Target, the DUF393 domain-containing protein from Spartinivicinus: MDKIIIYYDAVCPSCQRDQQWFNHVIDKNKIEWCDINENKEALLKAGINPKEALTSLHIQLADGAIVNDIDAYIALLKLSPWLRVIAWVMNFKMIKHYLHIIYQKSVHERLKKSNRLP
Starting binder, which serves as the first working design: NNNKEAKKKKEIEKEAIQDMIDMIEELIEIIKEELKGEKNPKKRKEMKKHIRILEAALEFLKKKLKKLQ

Folding the sequences together gives this model.
Amino acid sequence: MDKIIIYYDAVCPSCQRDQQWFNHVIDKNKIEWCDINENKEALLKAGINPKEALTSLHIQLADGAIVNDIDAYIALLKLSPWLRVIAWVMNFKMIKHYLHIIYQKSVHERLKKSNRLP
Amino acid sequence: NNNKEAKKKKEIEKEAIQDMIDMIEELIEIIKEELKGEKNPKKRKEMKKHIRILEAALEFLKKKLKKLQ
């Protein structure tokens, strides 16, 4: 498989917005989107806990490796020449640490508002 | 029509860039608050380095956003 598979929450408006943007800035021949709400079997085959798929972005790299959370965003951003600069910034240890905290707070608030906390 | 799609793409990019700007501004504030209590000179230097990196990324994104307007 030569595509990155992105396991995303298609019900989430901010996730839909992110999808639209990634489709705009990344070569769509390199990525494939998989809605976690409609594809539980695919998640289980990939070894992804469906509850964890709600609380952080999961992707499967072309070599089969599963990457999640901020590391998933870094991997996606590296696919775009200009966004690679942002990915490099995000990969600094202290920056990644605080990004993870902010990201998890954002996800938690989103799931709480939609009454989908696991 | 092509003009309508181009306008939609531009708005999506502007919103995403603005979200990244907002997140970087929040990161800078968090690290600045942590810096106030940090006494180890080596760690203070590292924190200041990270603030400078974030400020450069912020300026890059602000320039990108301005070009979309």
Every effect reported here rests on how a structure prediction model scores the interface, so structures and outcomes alike are computed, not measured.

## Mutant 1: p.Ile31Arg/p.Phe60Val

Ile31 sits on the binder's helix 1 and touches the target's Met94 and Tyr98. Phe60, on helix 2, lies against the target's Trp82 and Ile86. Tag the p.Ile31Arg/p.Phe60Val mutant with one of: better, worse, tie.

Result: Worse, by a wide margin, as predicted. The model finds no reliable placement for this mutant, so no new contacts can be read for Arg31 or Val60. One edit puts a charge where a greasy side chain met greasy neighbours, and the other trades a large aromatic ring for a small side chain. Either could plausibly hurt, but the two are made together and cannot be separated. The working design is unchanged.

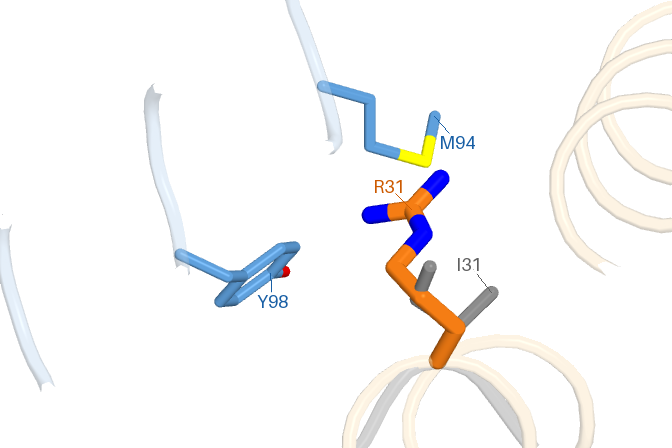
Close-up of p.Ile31Arg laid onto the earlier design's pose, with the old side chain in gray, the new one in orange and the target's Met94 and Tyr98 in blue. Each close-up shows one of several predicted models, with close polar atoms joined by dashes; the text follows the consensus of the predictions, so the two can differ.

## Mutant 2: p.Asp19Ile/p.Leu61Phe

On helix 1, the binder's Asp19 forms a salt bridge with the target's Arg17. On helix 2, Leu61 rests against the target's Ile86. Is the p.Asp19Ile/p.Leu61Phe mutant worth synthesizing if my goal is tighter binding?

Result: No, it is predicted to bind much worse. Ile19 has no steady contact with the target, while Phe61 keeps Ile86 and adds Trp82. Elsewhere, the binder's Glu13 loses its hydrogen bond to His24, Glu15 loses its salt bridge with Arg17, and Ile31 leaves Met94. Met23 and Ile24 gain Ile86, and Glu46 gains Met94. The contacts show a rearranged interface but do not say which edit is to blame. Neither edit is kept.

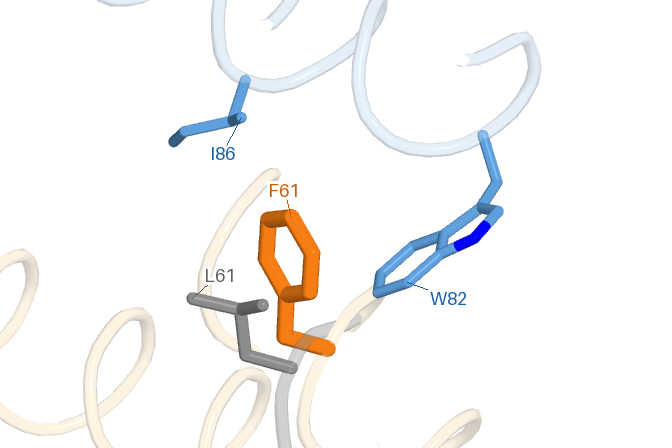
Close-up of p.Leu61Phe with the target's Trp82 and Ile86.

## Mutant 3: p.Lys9His

Lys9, near the start of the binder's helix 1, lies against the target's His24. Characterise the effect of p.Lys9His on binding to the target.

Result: Neutral: predicted binding is essentially unaltered. His9 still meets His24, although the binder's Glu13 loses its hydrogen bond to that same target residue. Lysine and histidine are both polar and long enough to keep this contact, which may be why the exchange matters so little. The working design keeps Lys9.

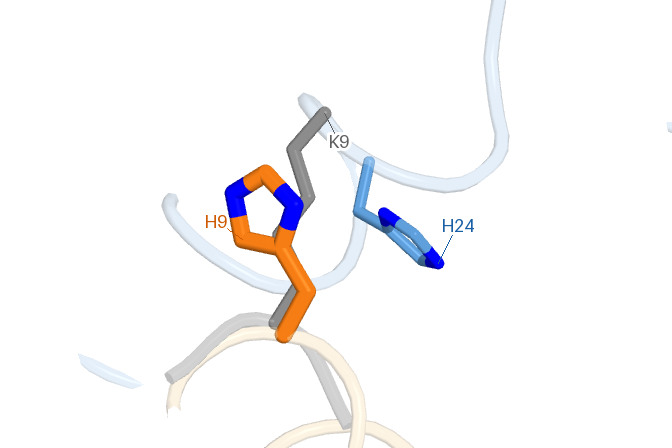
Close-up of p.Lys9His with the target's His24.

## Mutant 4: p.Ile12Leu/p.Met20Arg

Both positions are on the binder's helix 1. Ile12 touches the target's Gln20 and Trp21, and Met20 also lies against Trp21. Tag the p.Ile12Leu/p.Met20Arg mutant with one of: better, worse, tie.

Result: Worse, and the predicted drop is large. The modelled complex is too uncertain to yield trustworthy contacts for either new side chain. Leucine is close to isoleucine in size and greasiness, whereas arginine brings a charge to a position where methionine met an aromatic ring. That makes p.Met20Arg the likelier culprit, though this pair alone cannot prove it. Both edits are dropped.

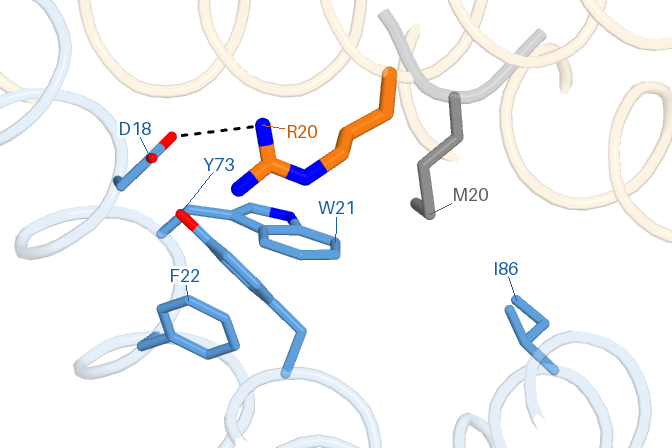
Close-up of p.Met20Arg with the target's Asp18, Trp21, Phe22, Tyr73 and Ile86.

## Mutant 5: p.His50Asn

His50 is on the binder's helix 2, in contact with the target's Phe92, Met94 and Ile95. Is the p.His50Asn mutant worth synthesizing if my goal is tighter binding?

Result: Yes, likely worth it: binding is predicted to improve. Asn50 keeps Met94 and Ile95 but gives up Phe92, while the binder's Glu46 gains a contact with Met94. Asparagine is smaller than histidine, and the neighbourhood may simply settle better around it. The contacts do not establish this, since one is lost and one gained. The edit stands alone, so the predicted gain belongs to it. Asn50 joins the working design.

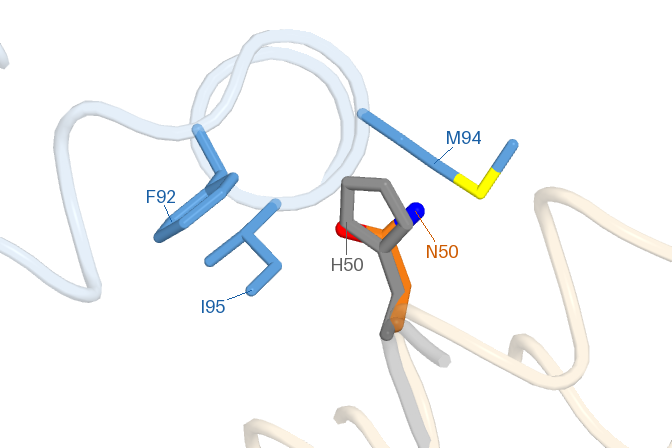
Close-up of p.His50Asn with the target's Phe92, Met94 and Ile95.

## Mutant 6: p.Leu27Lys

Leu27, on the binder's helix 1, touches three target residues: Tyr98, Leu99 and Ile102. Characterise the effect of p.Leu27Lys on binding to the target.

Result: Unfavourable: predicted binding suffers badly. With Lys27 in place, the model no longer commits to a way of docking, so there are no new contacts to compare. The likely reason is charge: lysine is costly to bury against leucine and isoleucine, where the original leucine is at home. The working design retains Leu27.

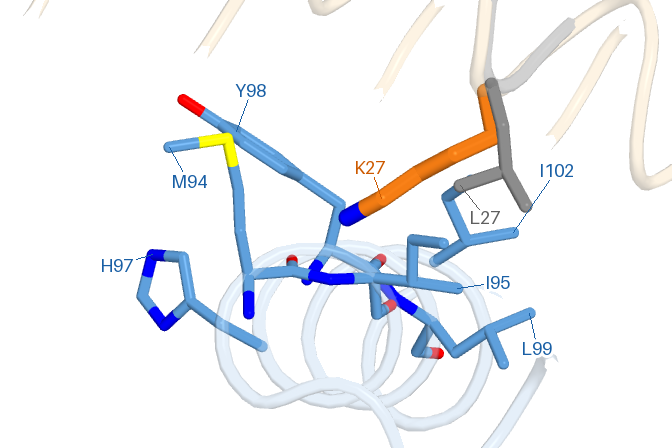
Close-up of p.Leu27Lys laid onto the earlier design's pose, with the target's Met94, Ile95, His97, Tyr98, Leu99 and Ile102.

## Mutant 7: p.Lys64Arg

Lys64 lies toward the end of the binder's helix 2, against the target's Trp82. Tag the p.Lys64Arg mutant with one of: better, worse, tie.

Result: Tie, as far as the prediction can tell. Arg64 rests on Trp82 just as Lys64 does. Both side chains are long and positively charged, so it is reasonable that one stands in for the other. Lys64 stays.

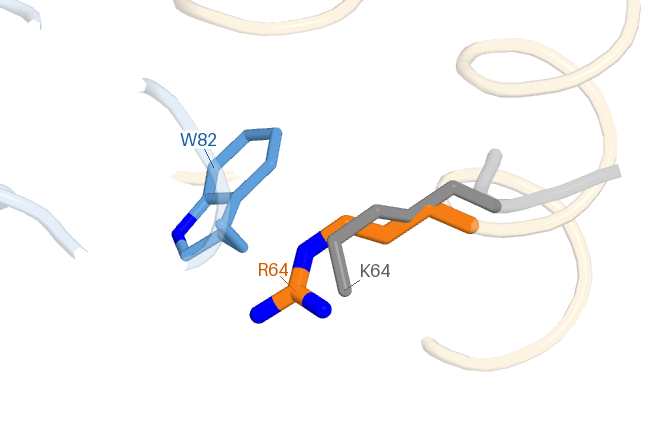
Close-up of p.Lys64Arg with the target's Trp82.

## Mutant 8: p.Ala16Leu/p.Phe60Tyr

Ala16, on the binder's helix 1, makes a small contact with the target's Trp21. Phe60, on helix 2, covers Trp82 and Ile86. Is the p.Ala16Leu/p.Phe60Tyr mutant worth synthesizing if my goal is tighter binding?

Result: Yes, probably: the model expects better binding. Leu16 still meets Trp21, now with a larger greasy side chain. Tyr60 keeps Trp82 and Ile86, adds Val85, and its side chain hydrogen-bonds to the backbone of Trp82. The binder's Met20 also gains Trp82. Extra greasy surface and a new polar contact both fit the improvement, but the edits' shares cannot be told apart. Both enter the working design.

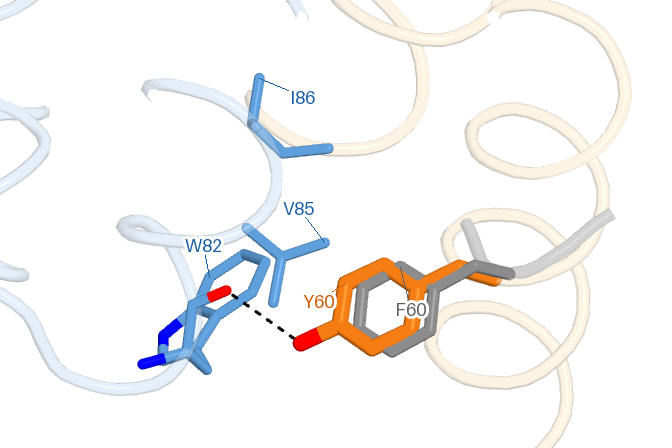
Close-up of p.Phe60Tyr with the target's Trp82, Val85 and Ile86.

## Mutant 9: p.Lys64Arg

This edit returns on a changed background: the working design now carries Leu16, Asn50 and Tyr60, and Tyr60 shares Trp82 with Lys64. Characterise the effect of p.Lys64Arg on binding to the target.

Result: Neutral: binding is again predicted to be about the same. Arg64 touches Trp82, as Lys64 does. The new neighbour does not change the answer, which suggests that a long, positively charged side chain is enough here, whichever of the two it is. Lys64 remains.

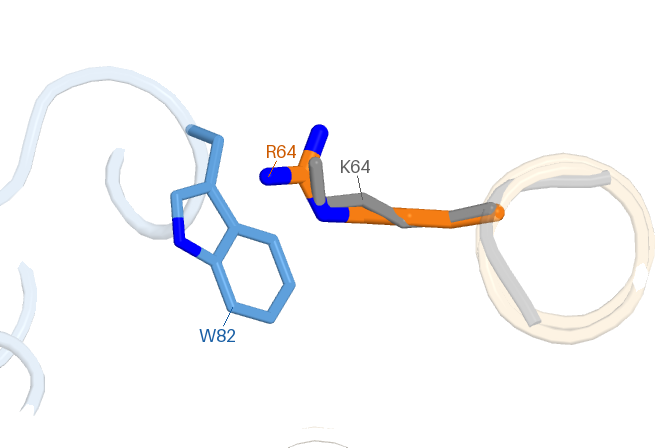
Close-up of p.Lys64Arg, tried on the updated design, with the target's Trp82.

## Mutant 10: p.Ile12Ala

In the current working design, Ile12 on the binder's helix 1 touches the target's His24. Tag the p.Ile12Ala mutant with one of: better, worse, tie.

Result: Tie, by prediction. Ala12 contacts both Trp21 and His24 despite its small size. Around it, the binder's Glu15 gains a hydrogen bond to Trp21, and Leu16 gains Val25 and Leu83. These neighbouring contacts may make up for the greasy surface lost with isoleucine. Ile12 is kept.

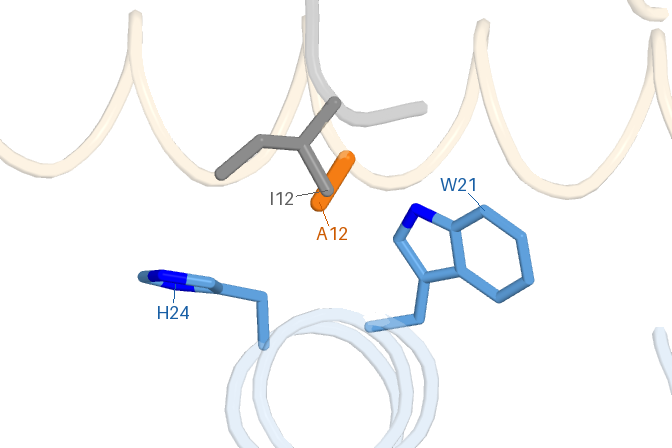
Close-up of p.Ile12Ala with the target's Trp21 and His24.

## Mutant 11: p.Leu16Thr/p.Asp19Gln

Both residues are on the binder's helix 1. Leu16 lies against the target's Trp21, and Asp19 forms a salt bridge with Arg17. Is the p.Leu16Thr/p.Asp19Gln mutant worth synthesizing if my goal is tighter binding?

Result: No, it is predicted to bind far worse. Thr16 does touch Trp21 and Trp82, and even hydrogen-bonds to Trp21, yet that does not rescue the mutant. Gln19 finds no steady partner on the target. Threonine offers less greasy surface than leucine, which may contribute, but the paired edits leave the cause open. The working design keeps Leu16 and Asp19.

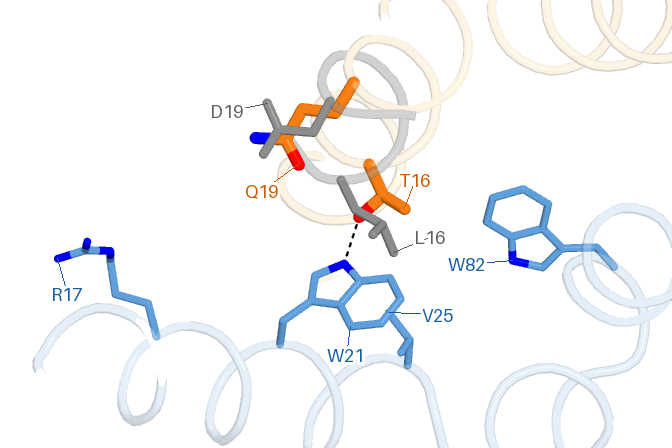
Close-up of p.Leu16Thr/p.Asp19Gln with the target's Arg17, Trp21, Val25 and Trp82.

## Mutant 12: p.Glu26Asp

Glu26, on the binder's helix 1, lies against the target's Ile102. Characterise the effect of p.Glu26Asp on binding to the target.

Result: Neutral: the model sees hardly any change in binding. The shorter Asp26 loses steady contact with Ile102, and little seems to depend on it. An acidic side chain beside a greasy one has no charge partner there, so the original contact was probably worth little. Glu26 stays.

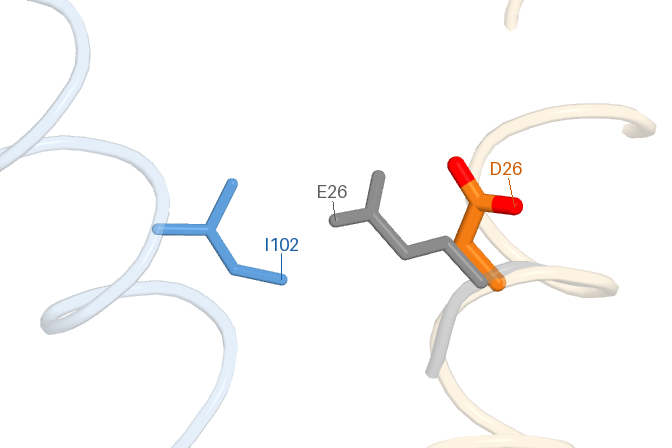
Close-up of p.Glu26Asp with the target's Ile102.

## Mutant 13: p.Glu46Val

Glu46, on the binder's helix 2, touches the target's Met94. Tag the p.Glu46Val mutant with one of: better, worse, tie.

Result: Tie, on the model's estimate. Val46 still meets Met94, while Glu34, elsewhere on the binder, loses its contact with Tyr98. Valine is a greasier match for methionine, but any benefit may be offset by that loss. Glu46 is retained.

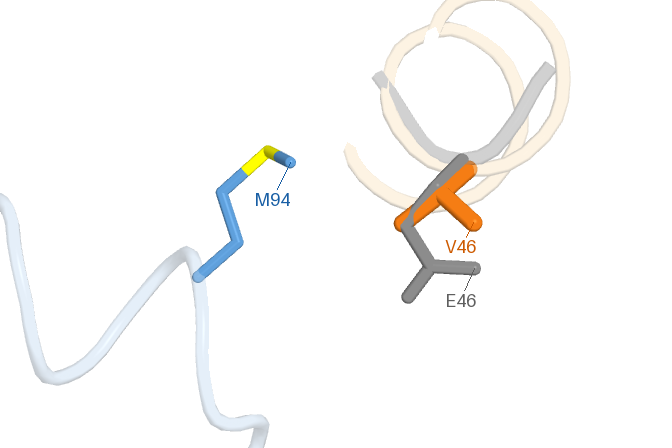
Close-up of p.Glu46Val with the target's Met94.

## Mutant 14: p.Asp19Thr/p.Met47Tyr

Asp19, on the binder's helix 1, still holds its salt bridge with the target's Arg17. Met47, on helix 2, touches Met94. Is the p.Asp19Thr/p.Met47Tyr mutant worth synthesizing if my goal is tighter binding?

Result: Yes, it looks worthwhile, with better binding predicted. Thr19 gives up the salt bridge and rests on Trp21 instead. Tyr47 keeps Met94, and the binder's Glu15 gains a hydrogen bond to Trp21. The added contacts around Trp21 may outweigh the lost charge pair, and tyrosine's larger aromatic surface may help at Met94, but the edits are not tested apart. Both join the working design.

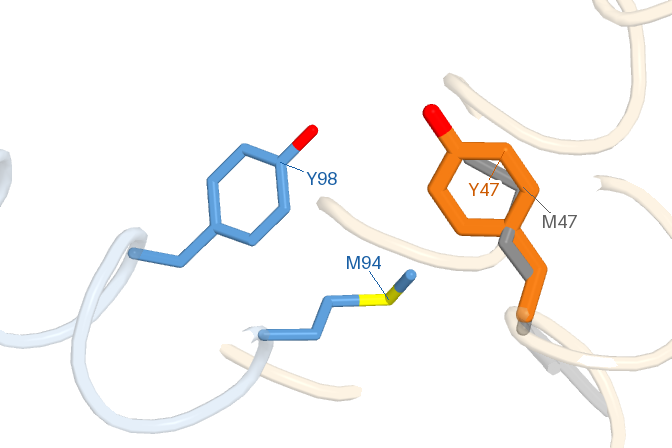
Close-up of p.Met47Tyr with the target's Met94 and Tyr98.

## Mutant 15: p.Leu27Glu

Leu27 on the binder's helix 1 comes up again, still touching the target's Tyr98, Leu99 and Ile102. This time the replacement is acidic. Characterise the effect of p.Leu27Glu on binding to the target.

Result: Unfavourable: a large loss of binding is predicted. As with lysine at this position, the model cannot place the complex dependably, so Glu27 has no contacts to report. Positive and negative charges fail alike, which points to the burial of any charge in this greasy spot as the probable problem. Leu27 is kept.

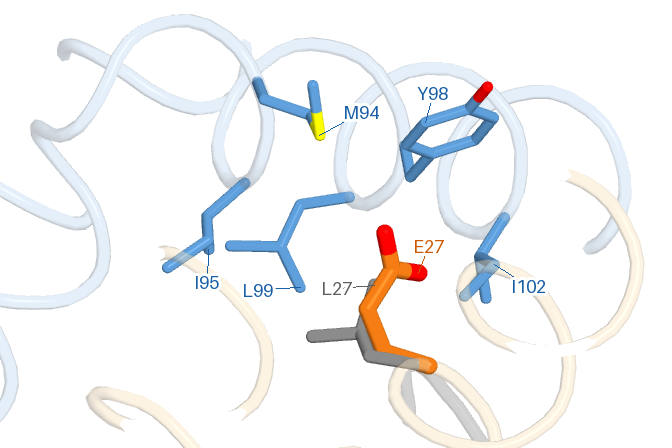
Close-up of p.Leu27Glu laid onto the earlier design's pose, with the target's Met94, Ile95, Tyr98, Leu99 and Ile102.

## Mutant 16: p.Met20Asp

Met20, on the binder's helix 1, now touches the target's Trp82, Leu83 and Ile86. Tag the p.Met20Asp mutant with one of: better, worse, tie.

Result: Worse, with a steep predicted fall. No dependable docking emerges for Asp20, so its contacts are unknown. Aspartate is short and charged, a poor replacement for a long, greasy side chain among greasy neighbours. Here the edit is alone, so the predicted loss is its own. Met20 stays.

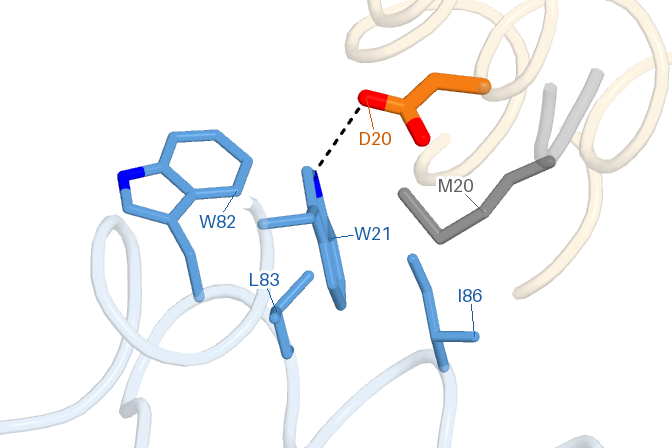
Close-up of p.Met20Asp with the target's Trp21, Trp82, Leu83 and Ile86.

## Mutant 17: p.Glu15Asp

Glu15, on the binder's helix 1, touches the target's Trp21 and hydrogen-bonds to it. Is the p.Glu15Asp mutant worth synthesizing if my goal is tighter binding?

Result: Probably not; predicted binding looks unchanged. Asp15 keeps both the contact and the hydrogen bond with Trp21, and adds a salt bridge with Arg17. Since the acidic charge is preserved, near-equivalence is plausible, and the extra salt bridge brings no visible gain. Glu15 remains.

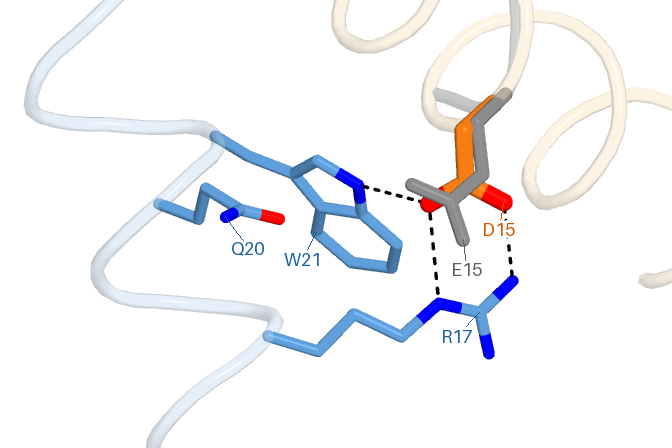
Close-up of p.Glu15Asp with the target's Arg17, Gln20 and Trp21.

## The best design and what the target wants

The best design overall is the working design from p.Asp19Thr/p.Met47Tyr, which also carries p.Ala16Leu, p.His50Asn and p.Phe60Tyr. It is predicted to bind far better than the starting binder.

Final binder: NNNKEAKKKKEIEKELIQTMIDMIEELIEIIKEELKGEKNPKKRKEYKKNIRILEAALEYLKKKLKKLQ

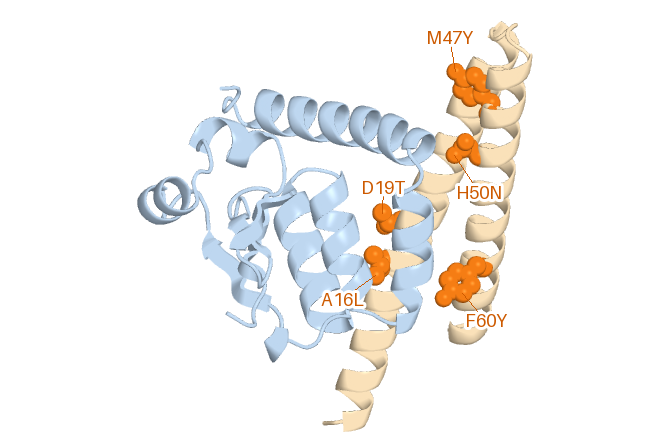
The whole final complex, with the target in pale blue, the binder in pale orange and the side chains that differ from the start as orange spheres.

The predictions favor a binder that presents a greasy face to this target and keeps charge at the edges. Position 27 is the clearest case: it needs a greasy side chain such as leucine against Tyr98, Leu99 and Ile102, and either charge there is predicted to be ruinous. Position 20 likewise favors methionine facing Trp82, Leu83 and Ile86. Aspartate alone is strongly disfavored, and arginine fares badly in a pair. A charge at position 31, near Met94 and Tyr98, is also best avoided, though that evidence comes from a paired edit.

At position 60, tyrosine appears suited to Trp82, Val85 and Ile86, and leucine at 16 appears suited to Trp21. These two arrive together, so their credit is shared. The same caution covers threonine at 19 and tyrosine at 47. The salt bridge from Asp19 to Arg17 seems dispensable in that setting, yet isoleucine and glutamine at 19 both appear in poor pairs, so the position is not free to vary at will. Asparagine at 50 is favored over histidine on its own evidence, although the contacts do not fully explain why.

Other positions are forgiving. Lysine and arginine serve equally at 64 against Trp82, as do lysine and histidine at 9 against His24. Aspartate matches glutamate at 15 and 26, valine matches glutamate at 46, and alanine matches isoleucine at 12. The predictions therefore favor guarding the greasy centre first and spending bolder changes on these tolerant sites.